# Side-chain swaps in an antibody Fv directed at a DUF5615 domain-containing protein

Target, a DUF5615 domain-containing protein from Alphaproteobacteria: MPKAATKLYLFLDNNVPDSIGRYLQRQGHSVQRQRFYIPADSPDPVVAMTALQARRILITQDKDFNSQRFQQDRFATLSRISLSGASVTLLPALKEHLALIEFKWSHGLQTKALRMIAFVKVGNVRFKA

Starting Fv, with heavy (HC) and light (LC) chains each numbered sequentially: VH: EVQLVESGGGLVQPGRSLRLSCTASGFTLSDEVMSWVRQAPGKGLEWVAEIALAPILSHTEYAESVKGRFTISRDDSKSIVYLQMNSLRTEDTALYYCTRQTPRPPDPSPPPFDAMDVWGKGTTVTVSS VL: DIQMTQSPSSVSASVGDRVTITCRASQSIYIFLNWYQQKPGKAPKLLIYAASSLQSGVPSRFSGSGSGTDFTLTISSLQPEDFASYFCQQGLGLPSTFGGGTKVEME

All structures and binding effects described here were predicted by computation, and none was measured.

## LC Y30→N/L92→Y

In the starting design, the first template, LC Y30 lay against target P43 and P45 and hydrogen-bonded to R69, while LC L92 touched target F75. The variant scored below the template. It had no reliable pose, but asparagine was probably too small to replace a ring covering two prolines.

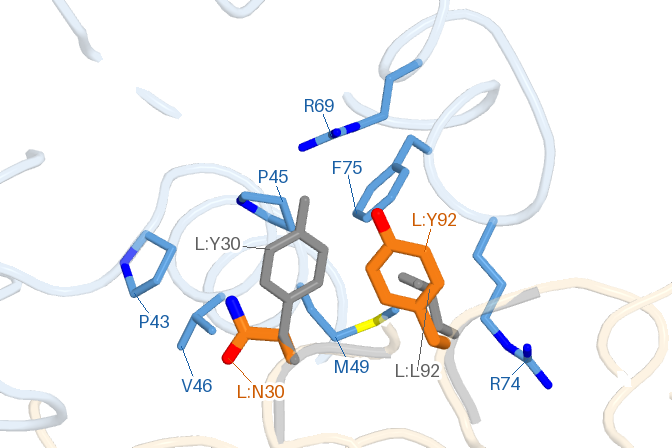
LC Y30→N/L92→Y overlaid on the template pose near target P43, P45 and F75, with old side chains gray, new ones orange and target residues blue. Each close-up shows one of several predicted models, with close polar atoms joined by dashes; only those that persist from model to model count as bonds in the text.

## HC I56→P/L57→T

HC I56 in CDR-H2 contacted a broad target patch including W105, L109 and K112, and HC L57 also reached K112. Computed binding went down. The complex was not confidently modelled, though lost hydrophobic surface or a backbone constrained by proline could have been responsible.

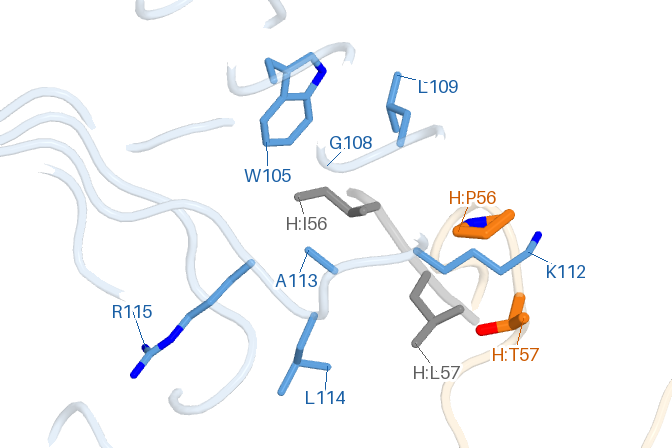
HC I56→P/L57→T overlaid on the template pose beside target W105, L109 and K112.

## HC R104→P/D114→Y

In CDR-H3, HC R104 hydrogen-bonded to the backbone of target A54 and sat near the like-charged R55. HC D114 formed a salt bridge with target R74. This variant scored far above the template and replaced it.

HC Y114 packed against target M49, Q53 and R74, whereas HC P104 only grazed Q53. Both relief of charge repulsion and the new aromatic packing plausibly helped, but their shares could not be separated.

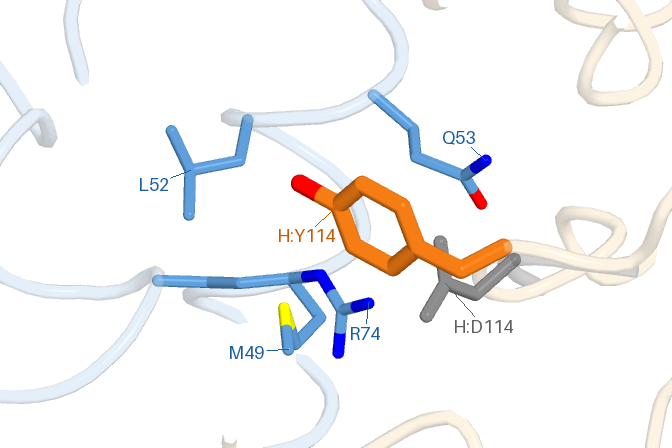
HC D114→Y among target M49, Q53 and R74.

## LC Y30→F/L92→V

LC Y30 now covered target P43, P45 and V46, and LC L92 still met target F75. Computed binding fell sharply, and no dependable pose emerged. Both swaps were conservative, suggesting that the tyrosine hydroxyl, the reach of leucine or both mattered.

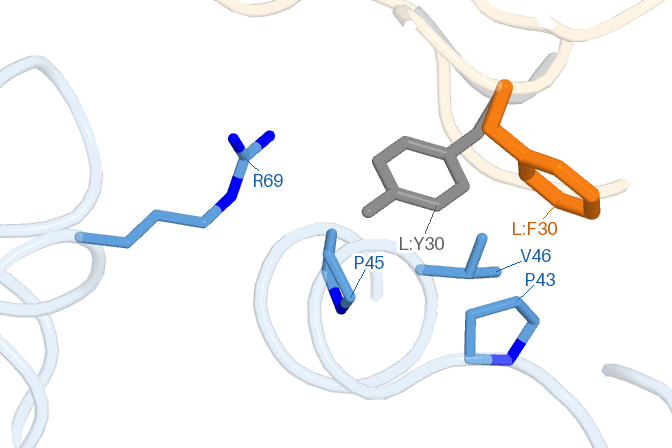
LC Y30→F near target P43, P45, V46 and R69.

## HC D31→S/I56→S/F113→T

HC D31 made a backbone hydrogen bond to target R55, and HC I56 occupied the patch around target W105. HC F113 touched target M49 and bonded through its backbone to Q53. The variant scored below the template.

HC S31 kept the backbone bond, but HC S56 contacted only target L114 and HC T113 scarcely reached Q53. LC contacts with target P45 and F75 also disappeared. Exchanging two large hydrophobic side chains for small polar ones probably cost more than new packing by HC P104 and P112 returned.

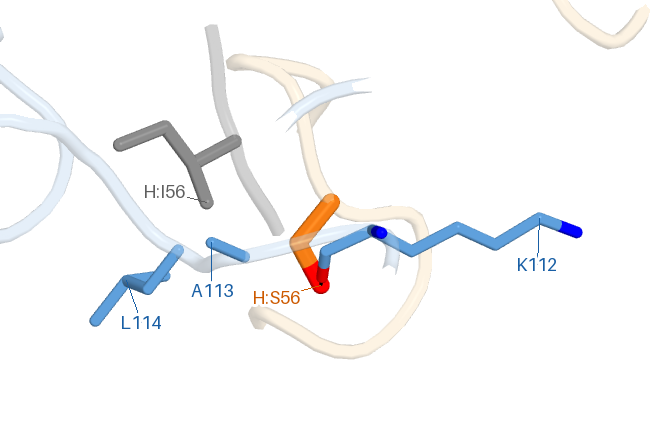
HC I56→S near target K112, A113 and L114, with the template overlaid on the variant pose.

## LC L94→M/S96→R

In CDR-L3, LC L94 rested on target D73 and R74, and LC S96 lightly touched R74. The pair scored far below the template. Its placement was uncertain, but an arginine introduced beside target R74 may have caused repulsion and crowding.

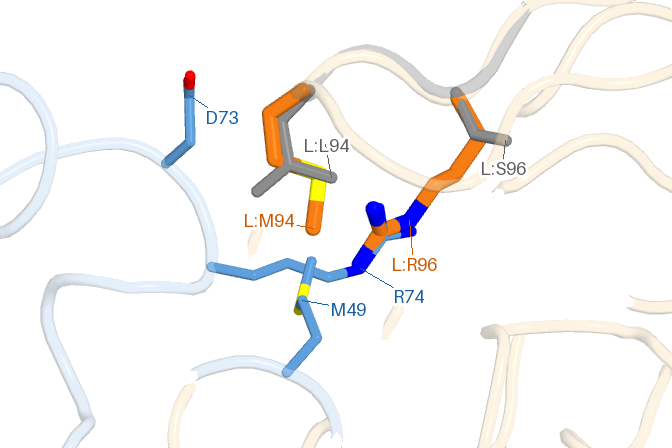
LC L94→M/S96→R overlaid on the template pose at target D73 and R74.

## HC S109→L/LC Y30→I/LC F32→Y

HC S109 brushed target Y37, while LC Y30 and F32 together covered target P43, P45, V46 and M49. Computed binding went down steeply, with no trustworthy pose to inspect. Removing one ring and adding a hydroxyl to the other may have spoiled the fit to this nonpolar surface.

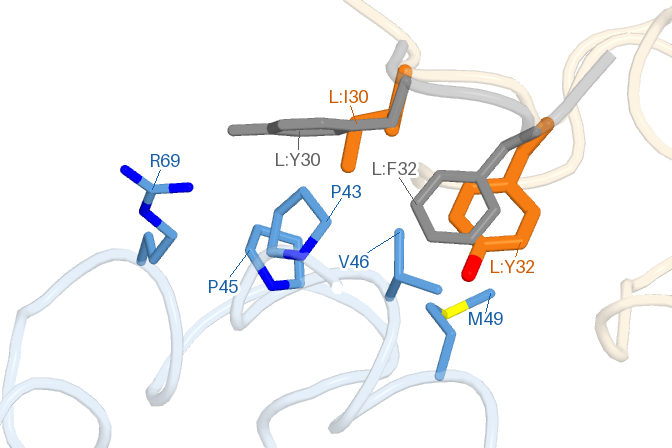
LC Y30→I/F32→Y beside target P43, P45, V46 and M49.

## HC D31→N/I56→P/Y114→D

These swaps altered HC D31, whose backbone bonded to target R55, and HC I56, next to target W105. They also restored the original aspartate where HC Y114 met target M49, Q53 and R74. The variant scored far below the template and could not be placed with confidence. This was consistent with an important role for the tyrosine, although the proline could also have contributed.

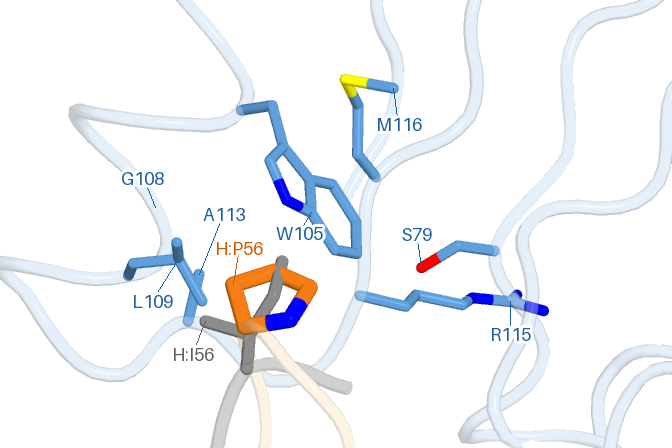
HC I56→P near target W105, G108 and L109.

## HC L57→E/LC F32→Y

HC L57 lay against target K112 and L114, and LC F32 against target P45, V46 and M49. A large drop in computed binding followed. No reliable contacts could be assigned, but both swaps added polarity where hydrophobic side chains had packed, which may have made burial costly.

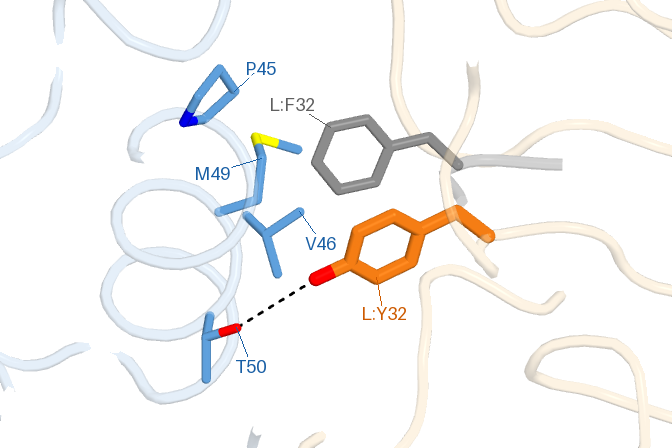
LC F32→Y beside target P45, V46 and M49.

## HC A54→F/P55→G/T102→S

HC A54 touched target T77 and HC P55 touched target W105, while HC T102 had no stable partner. Computed binding went down.

HC F54 packed against target R55, HC G55 made no lasting contact, and HC S102 grazed target Q53. CDR-H3 also lost contacts with target Y37, Q53 and M49, so the swaps may have disturbed the interface beyond their own sites.

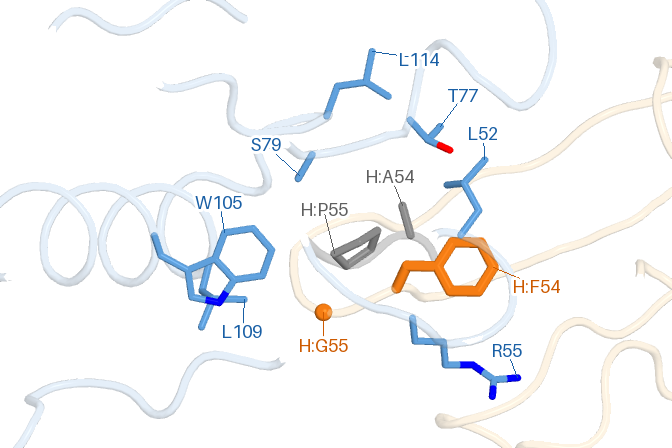
HC A54→F/P55→G near target R55, T77 and W105.

## HC E32→Y/HC Q101→E/LC G91→I

HC E32 and Q101 made only marginal contact with target R55 and R74, respectively, and the backbone of LC G91 hydrogen-bonded to R74. Computed binding went up, and this variant became the template.

LC I91 kept that bond and added packing against target M49. Neither HC Y32 nor HC E101 steadily touched the target. The backbones of HC T102 and P112 gained bonds to target Q53, and HC L57 took over target W105 from HC P55, while HC D31 and A54 lost their contacts. Filling space beside M49 was a plausible cause, but no swap was tested alone.

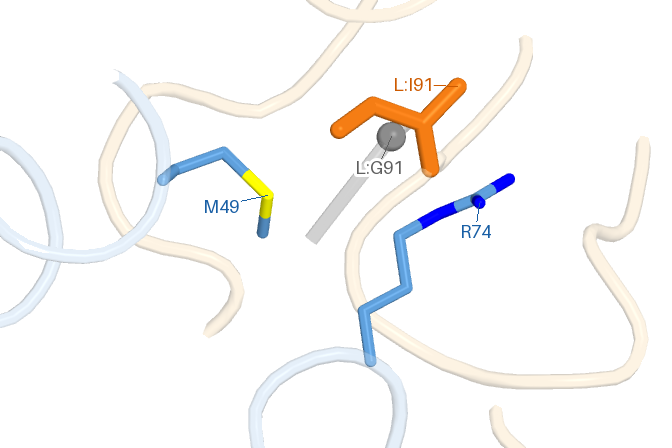
LC G91→I beside target M49 and R74.

## HC E50→D/HC F113→L/LC L92→R

HC E50 formed a salt bridge with target R74, and HC F113 covered target M49 and T50. LC L92 touched target F75 and shared a backbone hydrogen bond with R74. The variant scored far below the new template and lacked a credible pose. A shorter acid and an added positive charge may both have disfavored the approach of R74.

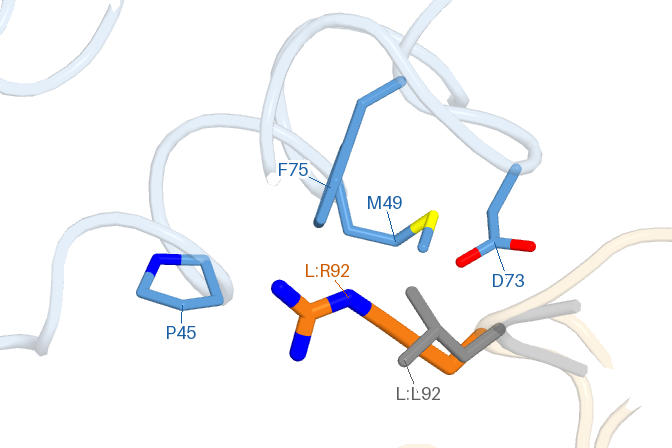
LC L92→R overlaid on the template pose near target P45, M49 and F75.

## HC F113→S/LC L92→W/LC L94→E

The template placed HC F113 on target M49 and T50, LC L92 on target F75, and LC L94 on target R74. Computed binding dropped markedly, leaving the geometry unresolved. Any attraction between glutamate and R74 was perhaps outweighed by the lost phenyl ring or the bulk of tryptophan.

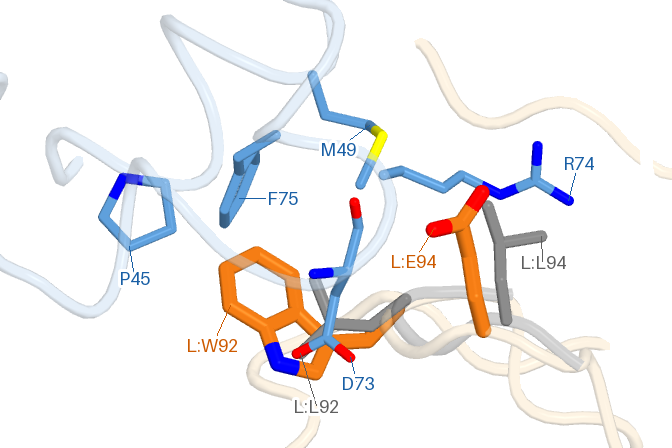
LC L92→W/L94→E overlaid on the template pose near target D73, R74 and F75.

## HC E50→D/P55→L

HC E50 paired with target R74, whereas HC P55 by now only skimmed target L109. This variant scored below the template. HC L55 reached target R55, but HC D50 had no stable target contact, and HC P104 lost its packing on target Q53. Aspartate, one methylene shorter than glutamate, probably could not span the distance to R74.

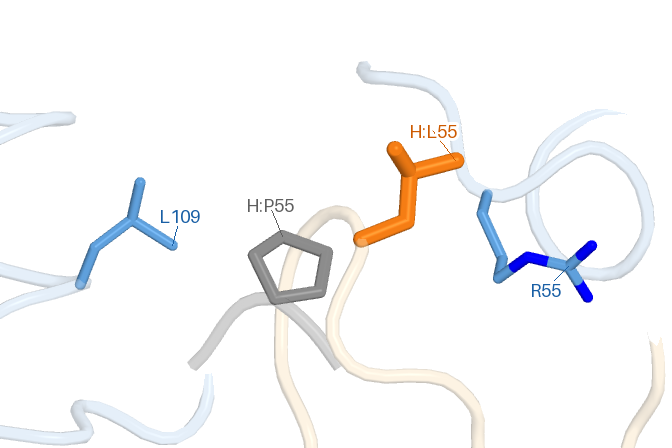
HC P55→L with target R55 and L109.

## HC P111→S/Y114→V

HC P111 contacted target I38. HC Y114 lay against target M49, Q53 and R74, with a backbone bond to Q53. Computed binding went down substantially.

The pose shifted, HC S111 made no steady contact, and HC V114 retained only target Q53. LC I91 also lost target M49. Valine was likely too short to bridge M49 and R74, although removing the proline may have loosened the loop as well.

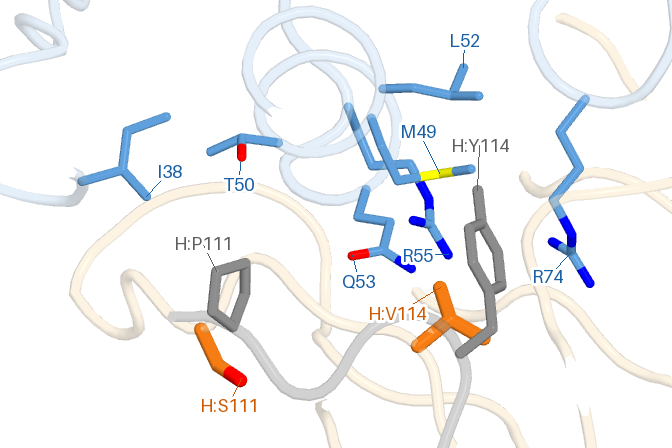
HC P111→S/Y114→V near target I38, M49, Q53 and R74.

## HC D107→G/LC F32→Y

HC D107 sat at the edge of target F36 and Y37, and LC F32 packed against target P45 and M49. The variant scored far below the template.

HC G107 had no stable partner. LC Y32 kept target M49 and hydrogen-bonded to the V46 backbone, but left P45. CDR-H3 lost two backbone bonds to target Q53, and HC F113 lost M49, despite some new contacts elsewhere. Glycine may have made the loop too flexible, or the hydroxyl may have displaced the packing.

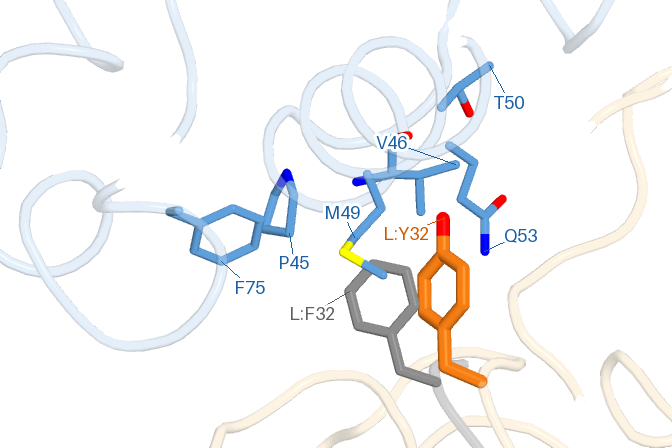
LC F32→Y among target P45, V46, M49 and Q53.

## HC E32→Y/Q101→E/R104→P/D114→Y with LC G91→I

The best design carried these five swaps and scored far above the start, with a predicted interface of moderate confidence.

Final Fv: VH: EVQLVESGGGLVQPGRSLRLSCTASGFTLSDYVMSWVRQAPGKGLEWVAEIALAPILSHTEYAESVKGRFTISRDDSKSIVYLQMNSLRTEDTALYYCTRETPPPPDPSPPPFYAMDVWGKGTTVTVSS VL: DIQMTQSPSSVSASVGDRVTITCRASQSIYIFLNWYQQKPGKAPKLLIYAASSLQSGVPSRFSGSGSGTDFTLTISSLQPEDFASYFCQQILGLPSTFGGGTKVEME

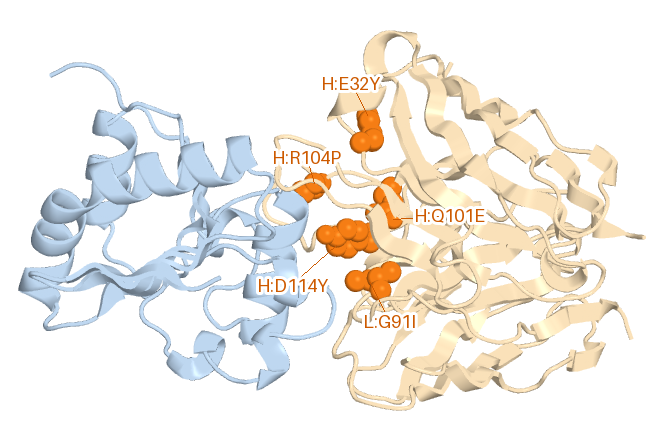
The final complex, with the target pale blue, the binder pale orange and the swapped side chains as orange spheres.

The predictions favored a binder centered on target M49, Q53 and R74. Aromatic rings at HC 113, HC 114 and LC 32, together with isoleucine at LC 91, surrounded M49. Q53 was held by CDR-H3 backbone hydrogen bonds. R74 was best served by glutamate at HC 50, backbone bonds from LC 91 and 92, and leucine at LC 94. Leucines at LC 92 and HC 57 covered target F75 and W105, respectively.

The predictions disfavored positive charge near target R55 or R74, a shorter acid at HC 50, and smaller or more polar replacements for the packing residues. Every variant that replaced LC Y30 or L92, or put tyrosine at LC 32, scored below its template. Because swaps always came in groups, these preferences for individual positions remained inferences.